# Refining an antibody Fv against a bacterial monooxygenase

The target is an antibiotic biosynthesis monooxygenase from the Terrabacteria group.

Target sequence: MEKRLVTRYATRSVEAADENQRRVEAVFDELGAAKPDSVSYIVLRLADDSFVHVSFHDHGDDEVNPIASTAAFAHFQQEHADRREGPVDQQTADLVGAYITNID

Starting Fv: VH: QVQLVQSGAEVKKPGSSVKVSCKASGYTFTNYYIHWVRQAPGQGLEWIGVIDTILGTRAYNQKFKGRATITADKSTSTAYMELSSLRSEDTAVYYCARGPSMFEEPDSGFQVWGQGTLVTVSS VL: QIQLTQSPSSLSASVGDRVTITCSASSSIIYIYWYQQKPGKAPKAWIYKASSLYSGVPSRFSGSGSGTDYTLTISSLQPEDFATYYCQQYYGGKWTFGGGTKVEIK

Co-folded model of the target and the binder:
Amino acid sequence: MEKRLVTRYATRSVEAADENQRRVEAVFDELGAAKPDSVSYIVLRLADDSFVHVSFHDHGDDEVNPIASTAAFAHFQQEHADRREGPVDQQTADLVGAYITNID
Amino acid sequence: QVQLVQSGAEVKKPGSSVKVSCKASGYTFTNYYIHWVRQAPGQGLEWIGVIDTILGTRAYNQKFKGRATITADKSTSTAYMELSSLRSEDTAVYYCARGPSMFEEPDSGFQVWGQGTLVTVSS
Amino acid sequence: QIQLTQSPSSLSASVGDRVTITCSASSSIIYIYWYQQKPGKAPKAWIYKASSLYSGVPSRFSGSGSGTDYTLTISSLQPEDFATYYCQQYYGGKWTFGGGTKVEIK
């Protein structure tokens, strides 16, 4: 039961996108320290300042989502509607393929 | 109109299980989480847990871990809460409530509640 | 898990009284909510973001606080305000209610 989610939203302005990115970076700092092995998580800021989150969830049915459990994610959630333009689009996805190397 | 409609009252014996349903209407079921909250007679509100209606992932109050199971059926827009190994102190009204999803600010809180389901556990 | 302690557990007051209810958290929180519940009914969302009123909530209600200590105040108690009030918090994917404060007519 592989669970993969693609989440998309636009931001209201460059300033909102910059703040959104800063809050997402803090989530990745916390995940990097905790090193959970039940999720994979990628966030992209597109050229139009929209965001795409791709998450892979392999935690058990009664396990808390490690991303949602971070203090940084609680901070990211604050004023999220004020930063975005329009709704959040979420879709489940099937994995067609993955090839990941050093991205830095 | 947005609403949550729960299954009817139940009378159960100790040691048995109960499964309460919560049918959502008037909104897109997968855009929000479903929470379960109980209230024993004369007592306060007690959060049981939550389900992410897209991913099916759950979080539970530690008190209920191992006994409570929350599930959802996207095709019928219905959430369920099952409580096993029932005891007399599980006698309560059980509510479902709609809560914000992961990408909504939690300050919207629980604005939509089911009508409640009385579960009575007696020998 | 964060604990919320409400005080007092109950109080008696007269119409027109100023009533203050407190909610203390075991550690610092960001998201605090208040609910009003009348007997036999589901709770109603009342205050969010510590101090913001939901639509339809009378202006005699106010909330304040930060960190670990929060209050709900009714400036001039009305007959329809006799109810139980609960605080609630969110942290790390989990939600917690306080024990409730019952406001009764004197």

Numbering is sequential along each chain. Antibody residues are labelled heavy or light, and unlabelled residues belong to the target. All structures and changes in binding are predictions, not measurements.

At the start, heavy F103 of CDR-H3 sits in a pocket lined by T7, Y9, H53, F76 and V88. CDR-H2 lies against the strand residues K3, L5, H57 and Q90 and reaches an acidic loop containing D61 and D62. CDR-L1 meets A74 and Q78.

## Step 1: Heavy M102F

Heavy M102F, in CDR-H3, ranks worse than the starting design. Methionine rests against the helical residues I67, A68 and F73, and its backbone hydrogen-bonds to Q77. The phenylalanine variant cannot be placed reliably, so its contacts are unknown, although a rigid ring may be too bulky here. Methionine stays.

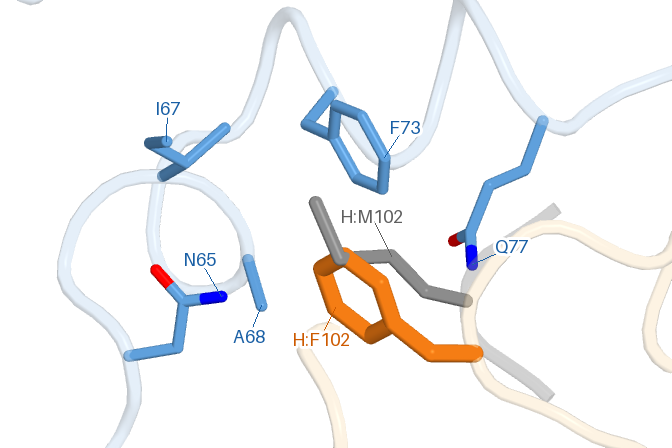
Heavy M102F near I67, A68, F73 and Q77, with the old side chain gray, the new one orange and target residues blue. Throughout, dashed lines are the polar contacts of just the one model drawn; a bond that most other predictions lack is treated as absent in the text.

## Step 2: Heavy I54L

Heavy I54L, in CDR-H2, leaves predicted affinity about the same. Isoleucine contacts L5 and Q90, and leucine keeps both while also reaching T92. This strand surface seems to accept either hydrophobic shape, and isoleucine is retained.

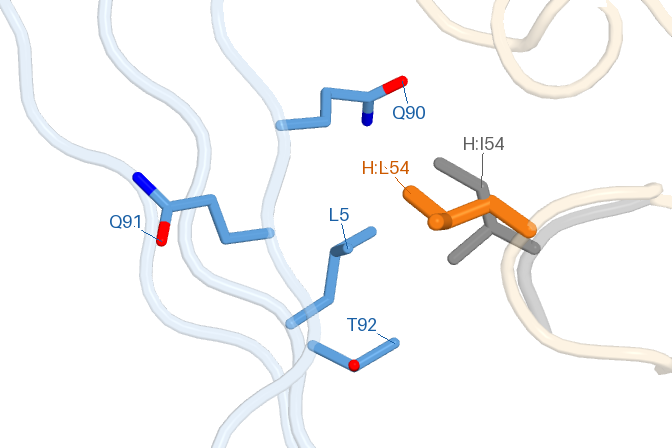
Heavy I54L with L5, Q90 and T92.

## Step 3: Heavy E105D

The calculation favors heavy E105D, in CDR-H3. Glutamate lies against Q78 and hydrogen-bonds to the backbone of E79, but its negative charge sits close to that of E79. Aspartate, one methylene shorter, only grazes Q77 and E79. Reduced repulsion may outweigh the lost contacts, and the change is carried forward.

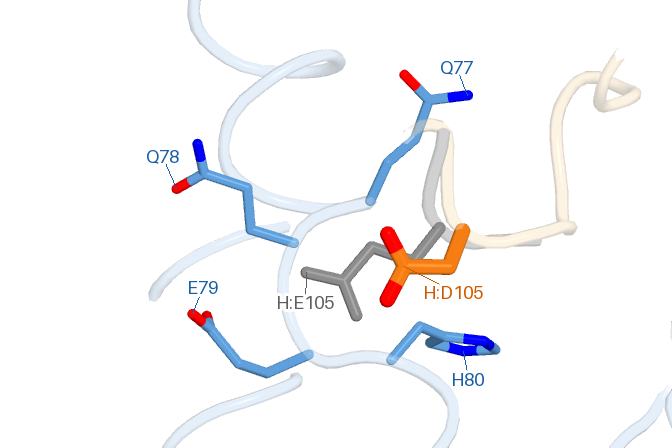
Heavy E105D beside Q77, Q78, E79 and H80.

## Step 4: Light Y90S

With light Y90S, in CDR-L3, predicted affinity increases. Tyrosine only brushes A68 and Q77, and serine makes no lasting contact, so the local contacts do not explain the gain.

Elsewhere, heavy Y33 and heavy T57 engage V64, and the heavy S101 backbone bonds to Q77. Heavy L55 loses its packing against K3, and light Y31 its hydrogen bond to A74. Removing the ring may let the loops settle differently. Serine is kept.

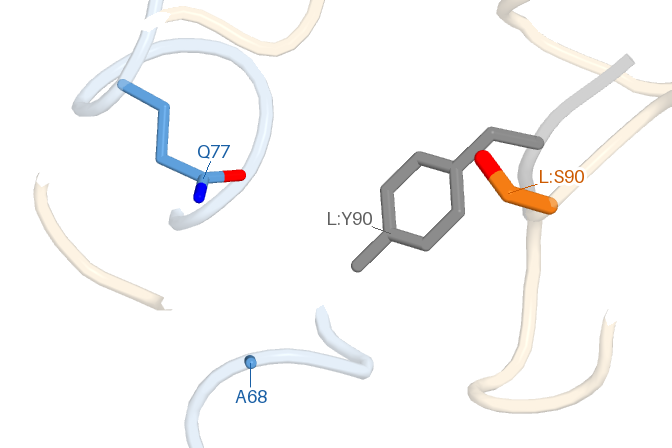
Light Y90S with A68 and Q77.

## Step 5: Light G93S

Light G93S, in CDR-L3, ranks about level with the best design so far. Glycine has only marginal contact with S69, whereas serine meets E63 and hydrogen-bonds to the backbones of V64 and N65. These bonds may merely repay the cost of removing water from polar groups. Glycine stays.

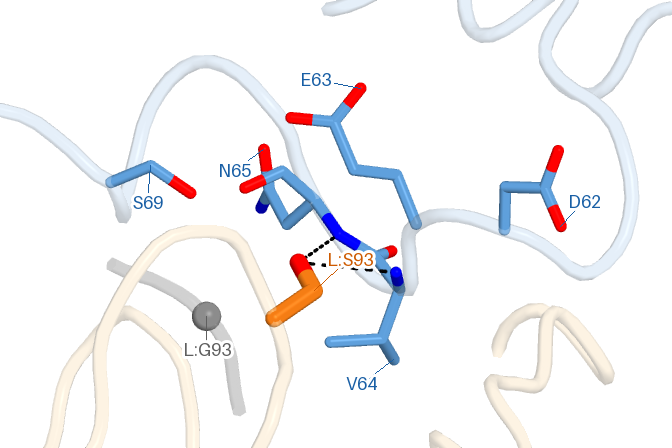
Light G93S near E63, V64, N65 and S69.

## Step 6: Heavy G56D/light Y31F

Heavy G56D/light Y31F, in CDR-H2 and CDR-L1, is expected to help. Heavy G56 scarcely reaches K3, while the new aspartate hydrogen-bonds to it through its own backbone. Light Y31 contacts and hydrogen-bonds to Q78; without the hydroxyl, the ring rests on the small, nonpolar A74.

Heavy R58 also gains packing against D61, while the heavy S101 bond to Q77 and the heavy E104 salt bridge to R84 disappear. Both changes are carried forward, and neither can be credited alone.

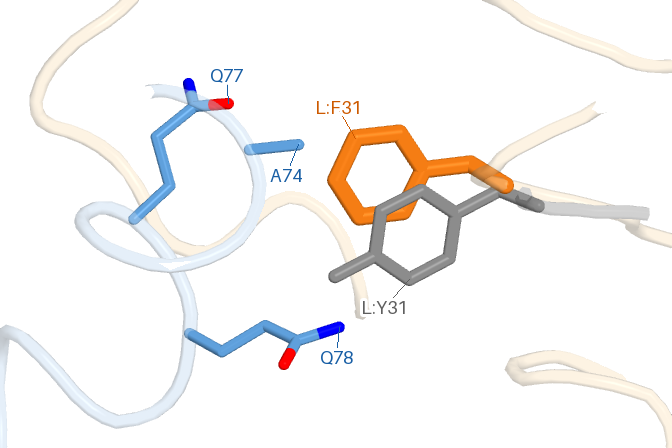
Light Y31F with A74, Q77 and Q78.

## Step 7: Heavy T57N

The calculation is largely indifferent to heavy T57N, in CDR-H2. Both residues lie against H59 and V64 and bond to the V64 backbone, and asparagine adds a hydrogen bond to H59. The heavy E104 salt bridge returns, but heavy R58 loses its packing against D61, among other shifts that may cancel out. Threonine is retained.

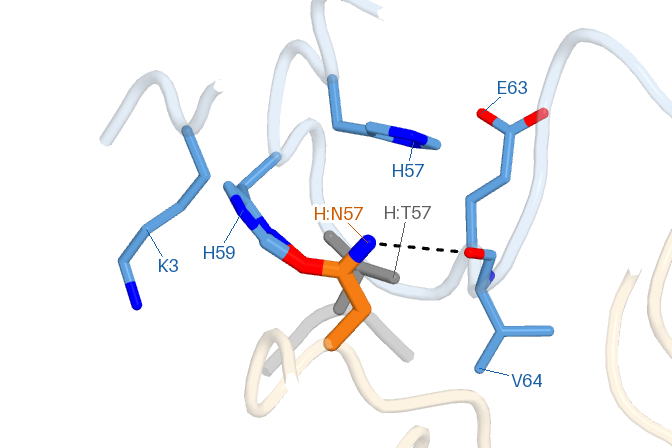
Heavy T57N among H57, H59, E63 and V64.

## Step 8: Light S90Y

Light S90Y restores the original tyrosine and ranks about the same. Serine has no stable partner, whereas tyrosine hydrogen-bonds to the A68 backbone. Since the reversal does not undo the gain of step 4, serine's advantage may depend on the surrounding sequence, which has since changed. Serine stays.

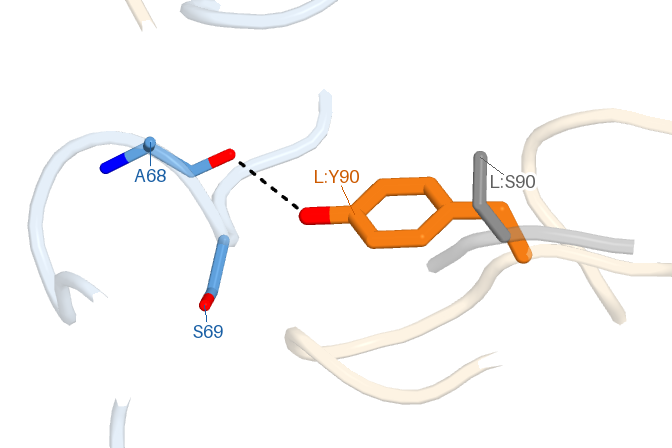
Light S90Y beside A68 and S69.

## Step 9: Light Y91S

Predicted affinity hardly moves with light Y91S, in CDR-L3. Tyrosine leans on A71, and serine gives up that contact. Backbone hydrogen bonds appear from heavy Y60 to D62 and from heavy S101 to Q77. Either these compensate or the A71 contact contributes little. The change is not kept.

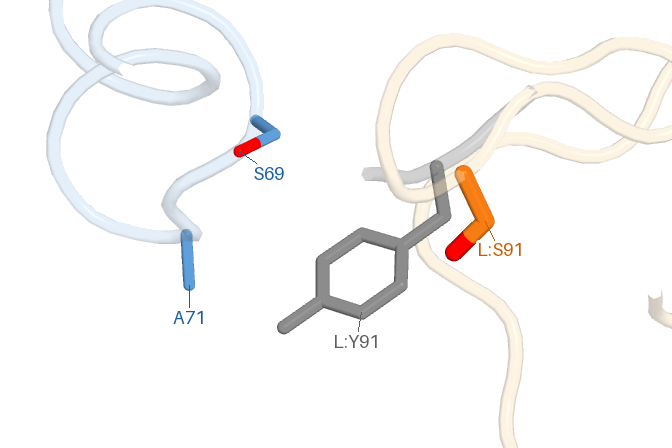
Light Y91S with S69 and A71.

## Step 10: Heavy A59R

Heavy A59R, in CDR-H2, is disfavored by the calculation. Alanine fits against E63, whereas arginine only skims D62 and E63 and forms no salt bridge despite its complementary charge. Heavy R58 gains backbone bonds to the acidic loop, but heavy Y33 loses contact with V64, heavy D56 its bond to K3, and heavy T57 contact with H59. The long side chain may displace its neighbours, and alanine stays.

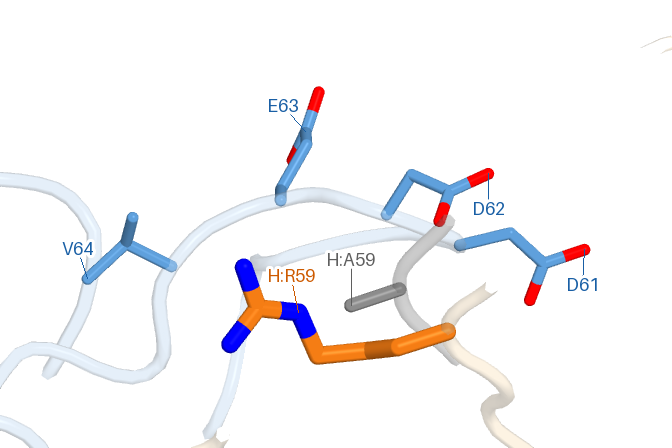
Heavy A59R alongside D61, D62, E63 and V64.

## Step 11: Heavy F103H

With heavy F103H, in CDR-H3, predicted affinity decreases. Phenylalanine contacts T7, Y9, H53, F76 and V88, of which histidine retains only T7. A smaller, more polar ring appears poorly matched to this largely aromatic and nonpolar pocket. Phenylalanine is retained.

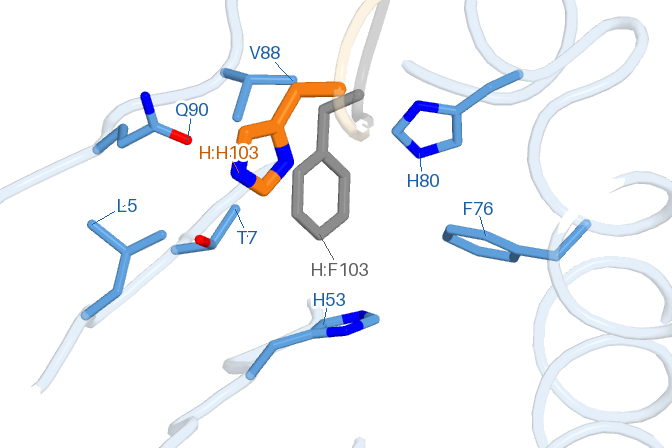
Heavy F103H with T7, H53, F76 and V88.

## Step 12: Heavy S101G

Heavy S101G, in CDR-H3, ranks better than the best design so far. Serine makes only glancing contact with Q77 at this stage, while glycine hydrogen-bonds to it through the backbone. Heavy E104 regains its salt bridge to R84, heavy D105 bonds to the E79 backbone, and the heavy Y60 backbone bonds to D62, although light I30 leaves A74. Glycine's conformational freedom may help the loop seat itself. The change is adopted.

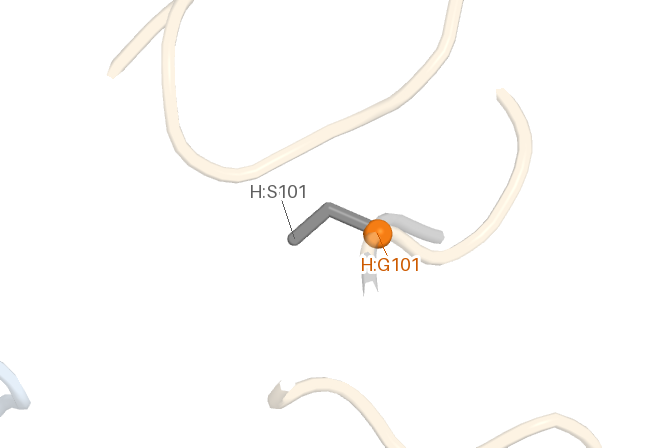
Heavy S101G, with no target residue near enough to be drawn.

## Step 13: Heavy T57S

Heavy T57S, in CDR-H2, is expected to hurt. Serine preserves the packing and hydrogen bond at V64 but loses H59. Farther away, heavy M102 loses I67 and light G93 its bond to S69. Threonine and asparagine both reach H59, which suggests that serine is too small. Threonine stays.

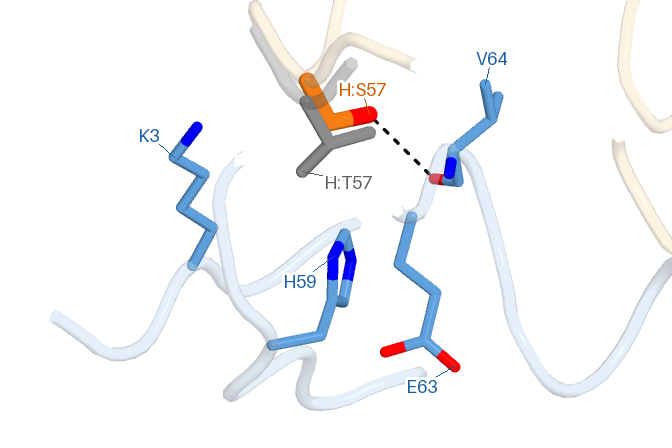
Heavy T57S near K3, H59, E63 and V64.

## Step 14: Heavy F103T

The calculation disfavors heavy F103T, in CDR-H3. Threonine touches V88 and Q90 but gives up the ring's contacts with T7, Y9, H53 and F76. The heavy E104 salt bridge to R84 also breaks. As with histidine, the likely cause is an underfilled pocket, and phenylalanine remains.

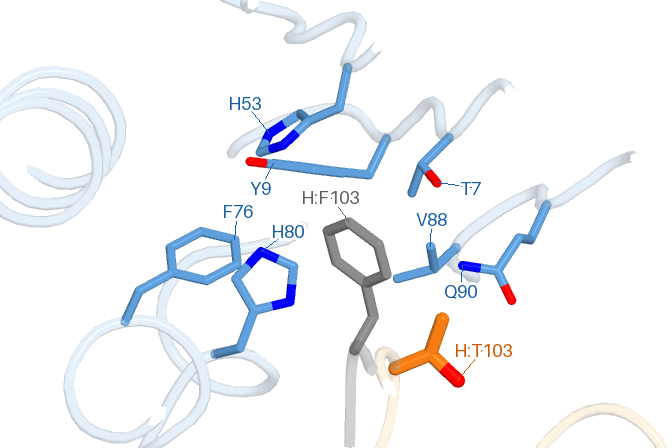
Heavy F103T with T7, Y9, H53, F76, V88 and Q90.

## Step 15: Heavy M102N

Heavy M102N, in CDR-H3, makes little difference to predicted affinity. Asparagine keeps the F73 contact and the backbone bond to Q77, trading methionine's packing against I67 for a hydrogen bond to N65. Taken with step 1, this suggests that the site tolerates polarity more readily than bulk. Methionine is retained.

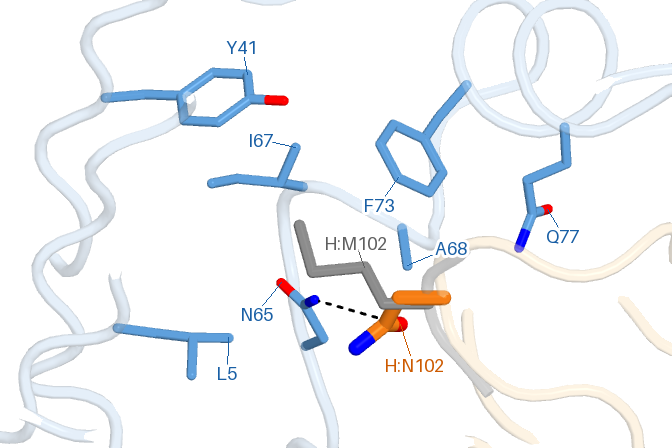
Heavy M102N near N65, I67, F73 and Q77.

## The resulting design

The best design overall comes from step 12 and ranks far better than the start, with a confidently predicted interface. It carries heavy G56D/S101G/E105D and light Y31F/Y90S.

Final Fv: VH: QVQLVQSGAEVKKPGSSVKVSCKASGYTFTNYYIHWVRQAPGQGLEWIGVIDTILDTRAYNQKFKGRATITADKSTSTAYMELSSLRSEDTAVYYCARGPGMFEDPDSGFQVWGQGTLVTVSS VL: QIQLTQSPSSLSASVGDRVTITCSASSSIIFIYWYQQKPGKAPKAWIYKASSLYSGVPSRFSGSGSGTDYTLTISSLQPEDFATYYCQQSYGGKWTFGGGTKVEIK

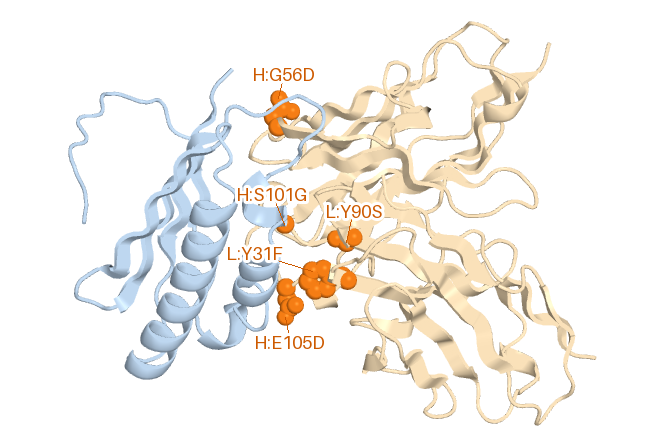
The final complex, with the target pale blue, the binder pale orange and side chains that differ from the start as orange spheres.

## What this target wants from a binder

The predictions favor an interface carried mainly by CDR-H3 and CDR-H2. In CDR-H3, they favor a large nonpolar ring at heavy 103, glycine at heavy 101, and aspartate over glutamate at heavy 105, near E79. Heavy 102 accepts methionine or asparagine against F73, while heavy E104 pairs with R84.

In CDR-H2, isoleucine or leucine suits heavy 54, and threonine or asparagine at heavy 57 spans H59 and V64. Heavy R58, heavy K65 and light K94 supply modelled salt bridges to D61 or D62, though no step tests them. Heavy D56 and light F31 are supported only as a pair, and the benefit of light S90 seems to depend on context.

The calculations argue against an aromatic ring like phenylalanine at heavy 102, smaller polar residues at heavy 103, serine at heavy 57, and arginine in place of the compact alanine at heavy 59.